Side-chain swaps in a minibinder against a bacterial TPM domain

The site on this bacterial TPM domain-containing protein mixes nonpolar and charged side chains across helices, strands and loops. A binder has to cover the oily surface without stranding polar groups away from water. The structures and outcomes here are all computer predictions, with nothing measured.

Target sequence: MAIERSSSPEKFFTDDEKSHIVKAIQEAEKKTSGEIRIHMEEKAGEDIYKRAIRIFEKIGMTRTVNRNGVLIYLATGSRQFVILGDKGINEVVSQNFWEDVVRLMTDFFKSGKFCEGVCEGIRLIGEKLKDHFPYQTDDINELSDDISISEK

Starting minibinder, 89 residues: QKAYWFVKLNGKWGEDSPRLYLVIIFRSENGKYLFVRVSDELKEFASEVIEFLRENPDVTFEEFKEFVEKLAEKYGVDVDEILSEEELE

The two are predicted to dock like this:
């Protein structure tokens, strides 16, 4: 049974939890040239995939040189999430690459451990991406690490 | 032409077992999207789609659509259940 939280994306995580999530992204990005972002909004609408891909494009996730962006999309009112990997990742990883991450996050979320689940999901993504997109000392962070919230 | 490869979890936290789908989203230059939604029961189908995309990185929207349609026929799957052509705002 999940712990009840606000359906509002702005209130779903506390400020401390948001800070932990941003730090998890920063730590993962020290290991890989892949870019990881999280986007939160209240409702996904009728098709979460259509919404997530629109967000993926809207916030510039396709602009990485190696097409190696990863979006964690959370719909806090719909209580759903999707992990989206760009073309560059999916051309080199196995089908079950994402399955491990999705199951790990789901197990945390079922226990009401949402911040922990997101942070551990981000960490695992970073470890898995390191094998294919290792960080290089001349890499420039191509995308914001801040949590993206709501529509636009 | 850019292809987006996605893993979806059709789970709401606090509910029953989530279903896992492989969702492949192929975007044309004209802003049209082809969605290929493959359930866990069709893993071989999904593998063939992924292999095709890896072997044909320059495949066009229409060529990919035709491939998926033929593959659905081969597997005896109703193409309308796995393939949809969409436009996004």
């Amino acid at each position: 049974m999940a712990i009840e939280r606000s359906s509002s994306p702005e209130k779903f995580f506390t400020d401390d939890e948001k800070s932990h999530i941003v730090k998890a992204i920063q730590e993962a990005e020290k290991k890989t040239s892949g870019e990881i972002r999280i986007h939160m909004e209240e409702k996904a609408g009728e098709d979460i995939y259509k919404r997530a891909i629109r967000i993926f494009e809207k916030i510039g996730m396709t602009r990485t040189v190696n097409r190696n962006g990863v979006l964690i999309y959370l719909a806090t009112g719909s209580r759903q999430f999707v992990i989206l990997g760009d073309k560059g990742i999916n051309e080199v990883v196995s089908q079950n690459f994402w399955e491990d991450v999705v199951r790990l996050m789901t197990d945390f979320f079922k226990s009401g451990k949402f911040c922990e689940g997101v942070c551990e999901g981000i960490r695992l993504i970073g470890e898995k991406l390191k094998d294919h997109f290792p960080y290089q000392t001349d890499d420039i962070n191509e995308l914001s690490d801040d949590i993206s919230i709501s529509e636009k | 032409q850019k292809a987006y490869w996605f893993v979806k979890l059709n789970g709401k936290w606090g509910e029953d077992s989530p279903r896992l789908y492989l969702v492949i989203i192929f975007r044309s230059e004209n802003g049209k999207y082809l969605f290929v939604r493959v359930s866990d029961e069709l893993k071989e189908f999904a593998s063939e789609v992924i292999e095709f995309l890896r072997e044909n990185p320059d495949v066009t929207f229409e060529e990919f659509k035709e491939f998926v349609e033929k593959l659905a026929e081969k597997y005896g799957v109703d193409v309308d259940e796995i393939l949809s052509e969409e436009e996004l705002e």

Each variant is made from the running best, initially the starting design. Swaps always name binder residues.

Y4N+F6K replaces two aromatics on the binder's first strand. Y4 lies against target I53, F56, T62 and D86, and F6 against I53 and L84. What the pair does is sharply reduce predicted binding, and it is dropped. No reliable pose emerges. Polar side chains probably suit this largely nonpolar patch poorly, though neither swap can be blamed alone.

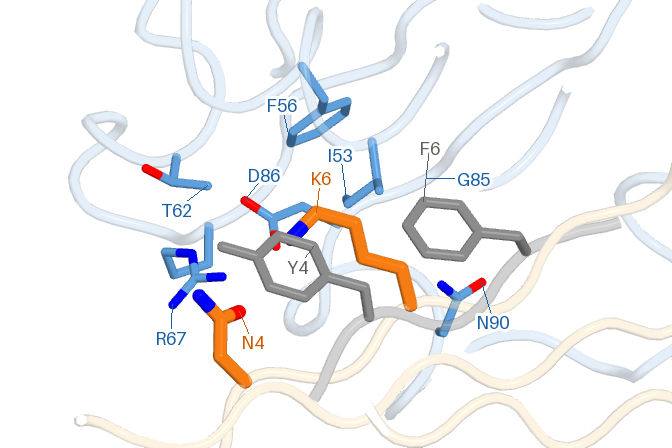
Y4N+F6K laid onto the earlier pose, with old side chains gray, new ones orange, and target residues including I53, F56 and T62 blue. Only one of the repeated predictions is pictured each time, with dashes for its possible hydrogen bonds; the text follows the consensus of the predictions, so the two can differ.

K2W+E86Q changes a loop lysine beside the like-charged target R67 and a fourth-strand glutamate salt-bridged to target K50. Checked in silico, it looks like a wash and is not kept. W2 grazes target K87, and Q86 hydrogen-bonds to target D47. Relief of repulsion may offset the lost bridge.

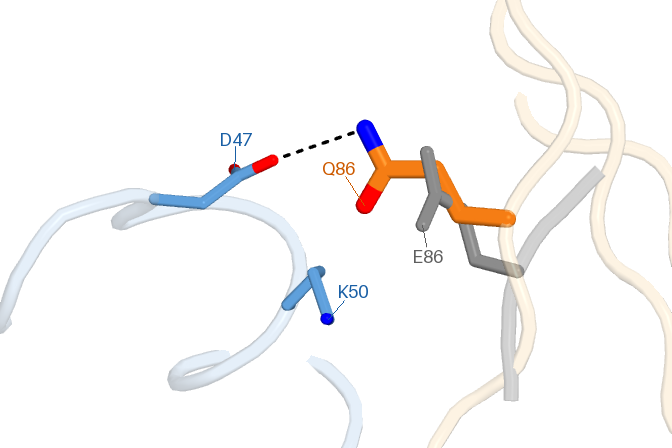
E86Q with target D47 and K50.

K2Q+W13R alters the same lysine and a first-strand tryptophan, which nestles among target F12, T76, R79, Q80, F81, F109 and F114 and pairs its backbone with R79. The variant's modelled grip is looser than before, so the starting design stays. Its pose is uncertain, but arginine is probably a poor substitute among phenylalanines; a contribution from K2Q cannot be excluded.

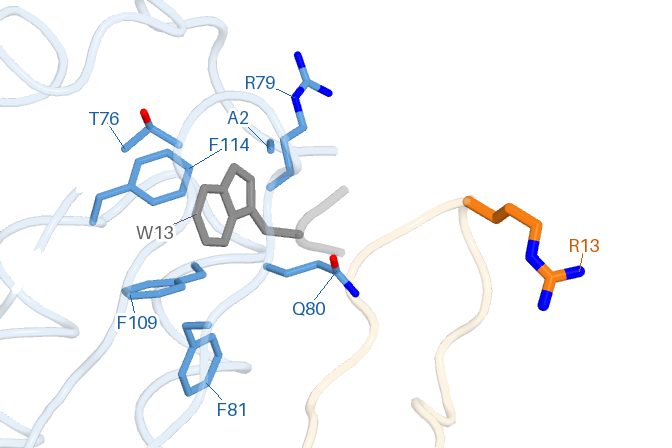
W13R laid onto the earlier pose, with target R79, F81, F109 and F114.

D16E lengthens a loop residue that has no steady target contact. Affinity is estimated to be close to that of the running best, which stands. E16 only brushes target K110, likely too little to matter, while binder Y4 and L9 lose some packing.

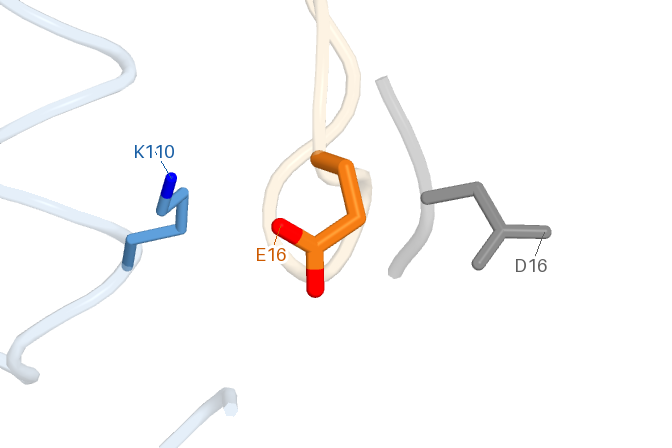
D16E with target K110, the old binder laid onto the new pose.

Y4H+W5R+E86Y replaces the tyrosine beside target I53 and F56, the glutamate paired with target K50, and first-strand W5, which rests on target N90 and hydrogen-bonds to it through the backbone. The predicted effect is to reduce binding, and the variant is discarded. With no dependable pose, lost aromatic packing and the lost salt bridge are plausible but inseparable causes.

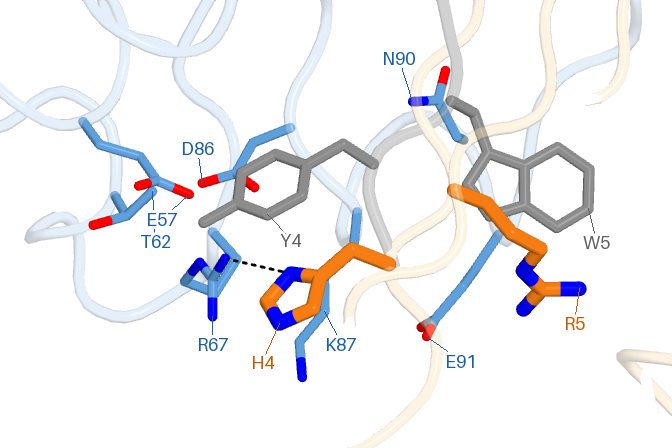
Y4H and W5R with target T62, D86, K87 and N90.

R54K changes a first-helix arginine that hydrogen-bonds to the backbone of target E91 and V93. The in silico check shows little difference, and the swap is set aside. The lysine leans on target E91 instead, suggesting that those hydrogen bonds are dispensable.

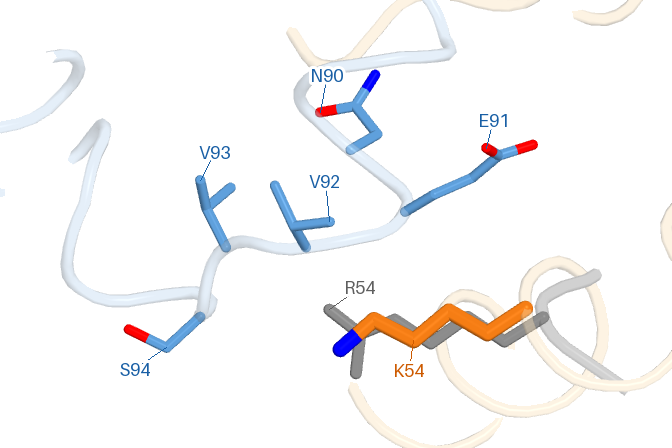
R54K with target N90, E91 and V93.

K8F puts an aromatic ring on the first strand, where lysine lies against target Y49. The predicted grip is tighter than before, and this becomes the running best. F8 merely skims target V82 and I83. Binder L22 now meets target Q95, binder K43 nears the like-charged target R103, and binder Y4 and L9 lose some packing. These contacts do not readily explain the gain.

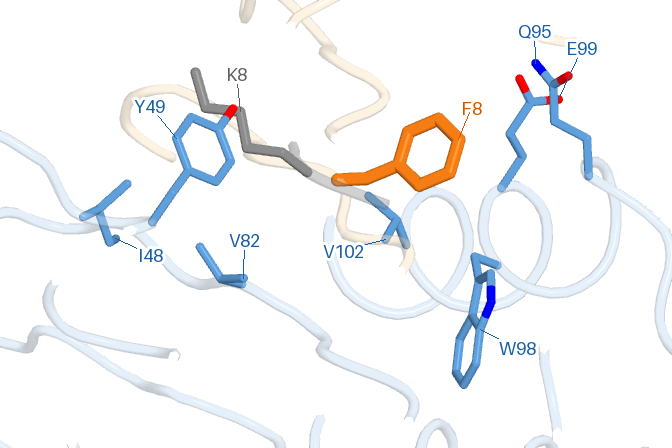
K8F with target Y49, V82 and W98.

R37P removes a third-strand arginine that forms a salt bridge with target D47 and rests on Y49. Estimated affinity stays near that of the running best, so the arginine remains. Proline makes only glancing contact with target Y49, and binder W13 loses target L74. The bridge may be worth little, as is common for charges exposed to water.

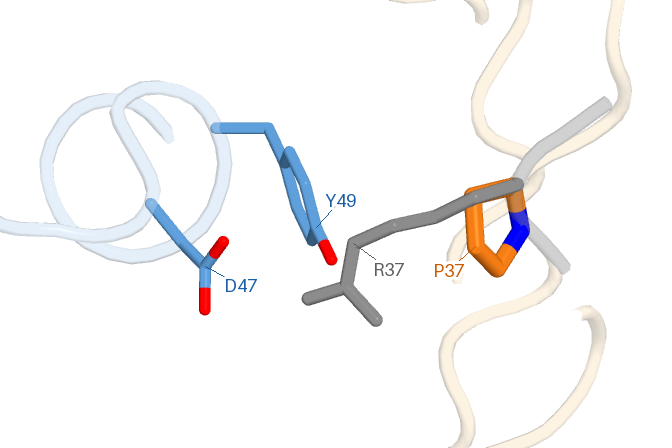
R37P with target D47 and Y49.

F6V+L9V+R54K combines two first-strand swaps with the helix swap seen earlier. In the running best, F6 only grazes target L84, G85 and N90, L9 grazes target F81 and V82, and binder R54 hydrogen-bonds to the backbone of target N90 and V93. Together the swaps boost predicted binding, and all are carried forward. V6 forms a backbone hydrogen bond with target G85 and touches N90, V9 sits against target V82, and K54 contacts target E91 and bonds to its backbone. Binder L20 and Y21 reach target R103 and Y49, respectively. Valine's preference for strands may help backbone pairing, but no swap is isolated here.

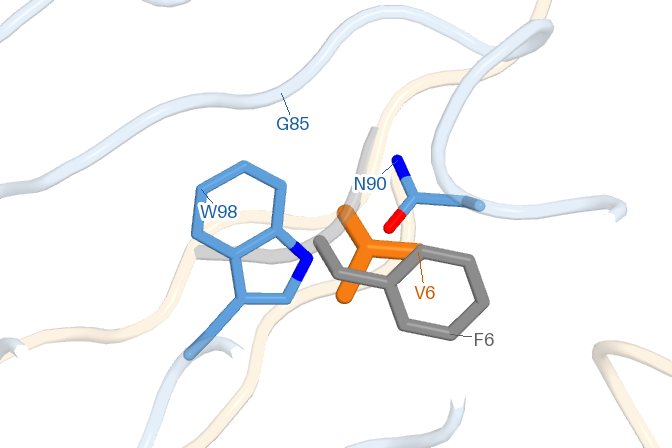
F6V with target G85, N90 and W98.

K43R changes a first-helix lysine that has a backbone hydrogen bond to target Q95 and a salt bridge to E99. In silico it comes out about even and is not adopted. Arginine keeps the bridge and hydrogen-bonds to target N96, apparently an equal trade.

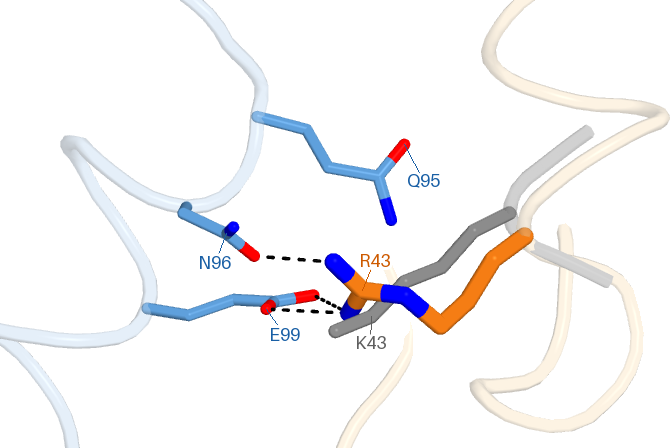
K43R with target Q95, N96 and E99.

F8G+G11A removes a ring and adds a methyl group on the first strand. By now F8 pairs its backbone with target I83 and lies against W98, E99 and V102, while G11 lightly touches target Q80, F81, V102 and T106. The computed grip tightens, and the variant becomes the running best. G8 makes only faint contacts, but A11 packs against target F81 and pairs with its backbone. Binder V6 gains target I53, F56 and D86, while binder Y21 stops packing against target Y49. The strand seems to reseat, which could reflect either swap or both.

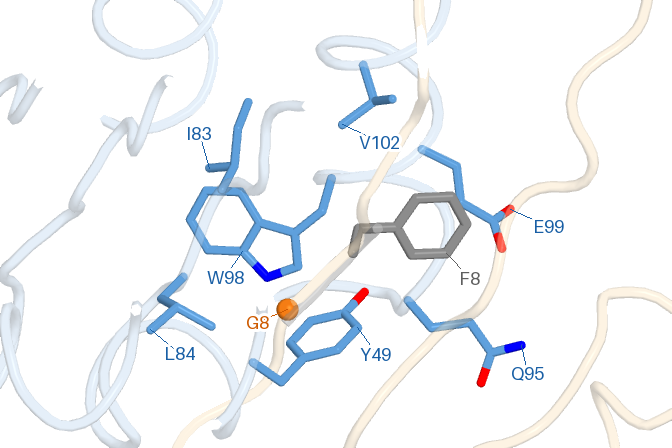
F8G with target I83, W98, E99 and V102.

K43R is tried again in this new background, where the lysine still engages target Q95 and E99. Affinity is estimated to be about that of the running best, and lysine stays. Arginine retains the bridge to target E99, so either positive side chain seems to serve.

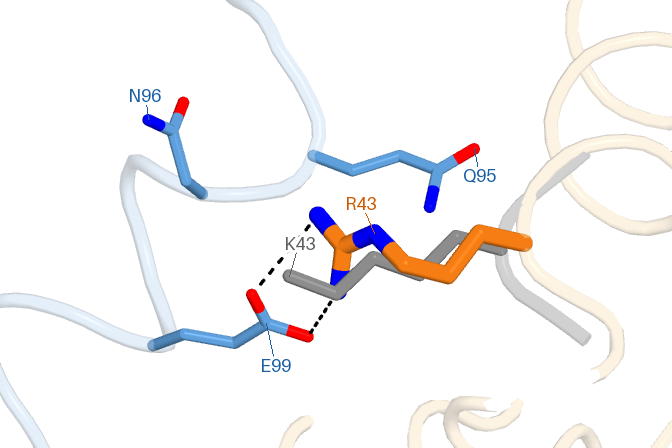
K43R in the new background, with target Q95, N96 and E99.

K12H replaces a first-strand lysine resting on target Q80. The swap essentially leaves predicted binding as it was and is not retained. Histidine touches target R79 and Q80 and hydrogen-bonds to the backbone of S78 and R79. Binder E15 gains a backbone hydrogen bond to target K110, while binder W13 loses target T76. The new bonds may only repay the cost of displacing water.

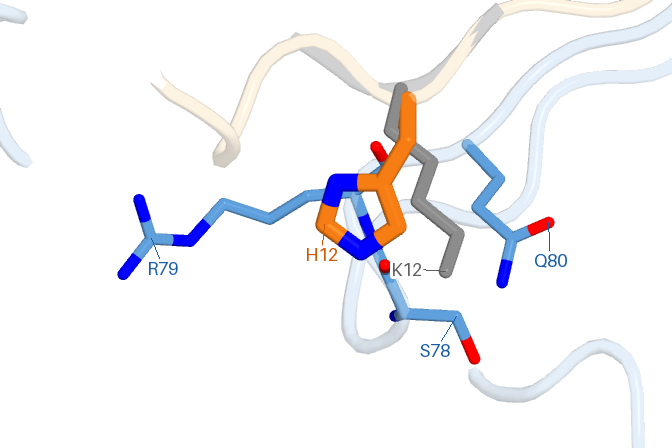
K12H with target S78, R79 and Q80.

V23W enlarges a second-strand residue that contacts target Y49. Checked computationally, it looks like neither an upgrade nor a downgrade, and valine stays. Tryptophan still meets Y49 and binder L20 gains target V102, but binder N10 loses its hold on Y49, perhaps cancelling any benefit.

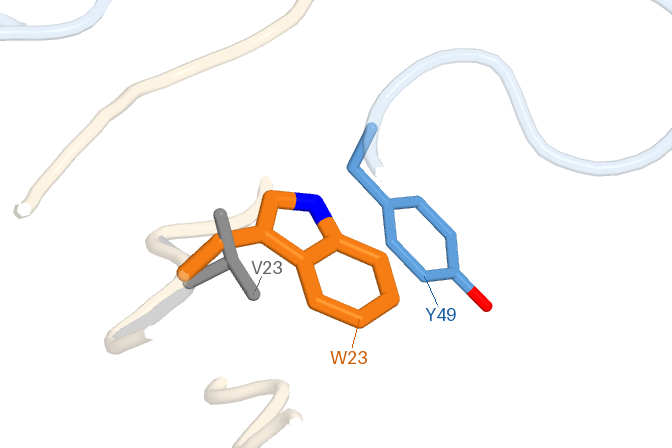
V23W with target Y49.

N10K changes that first-strand asparagine, which hydrogen-bonds to target Y49 and lies against Y49 and V82. The modelled grip is tighter than before, and the swap is kept. Lysine gives up the hydrogen bonds and stretches along target I48, Y49 and V82, where its long hydrocarbon stem probably fits better than a short amide. Elsewhere, binder L20 gains target V102, binder R37 gains target Y49 as binder I25 loses it, and binder K54 loses its hydrogen bond to target E91.

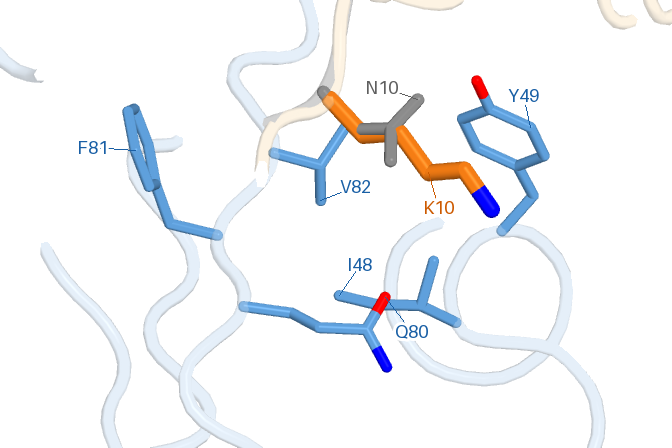
N10K with target I48, Y49 and V82.

The overall best carries F6V+K8G+L9V+N10K+G11A+R54K. It is predicted to bind far better than the start, with a confidently modelled interface.

Final sequence: QKAYWVVGVKAKWGEDSPRLYLVIIFRSENGKYLFVRVSDELKEFASEVIEFLKENPDVTFEEFKEFVEKLAEKYGVDVDEILSEEELE

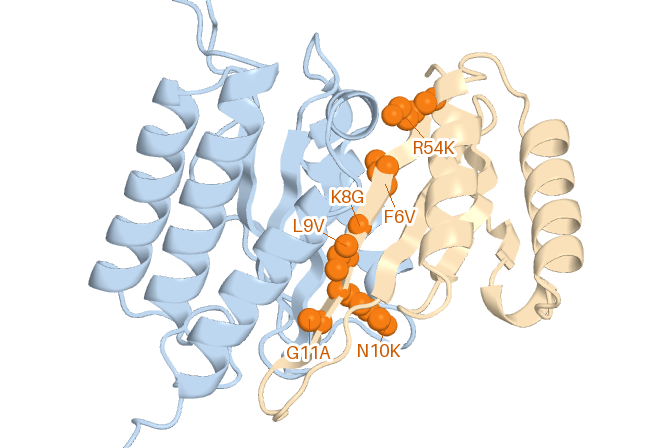
The final complex, with the target pale blue, the binder pale orange, and side chains that differ from the start as orange spheres.

The predictions favor a binder whose first strand pairs with the target's backbone: binder W5, V7, V9, A11 and W13 bond to target K87, G85, I83, F81 and R79, respectively. The preferred strand has aromatics toward its ends, at positions 4, 5 and 13, with W13 in the target's phenylalanine cluster. Between them it has compact residues at 6, 8, 9 and 11, which were favored in combinations, and a long lysine at 10 across target I48, Y49 and V82.

Around that strand, nonpolar binder V23, I25 and F35 cover target Y49 and I53, and binder L20 covers target V102. Binder R27, R37, K43 and E86 meet opposite charges at target E57, D47, E99 and K50, although the R37 bridge appears dispensable. Conservative swaps of charged residues, extra hydrogen bonds at 12 and extra bulk at 23 bring little predicted benefit alone. The main thing to avoid is trading the first strand's aromatics for polar or charged side chains, since every variant that does so is predicted to bind more weakly.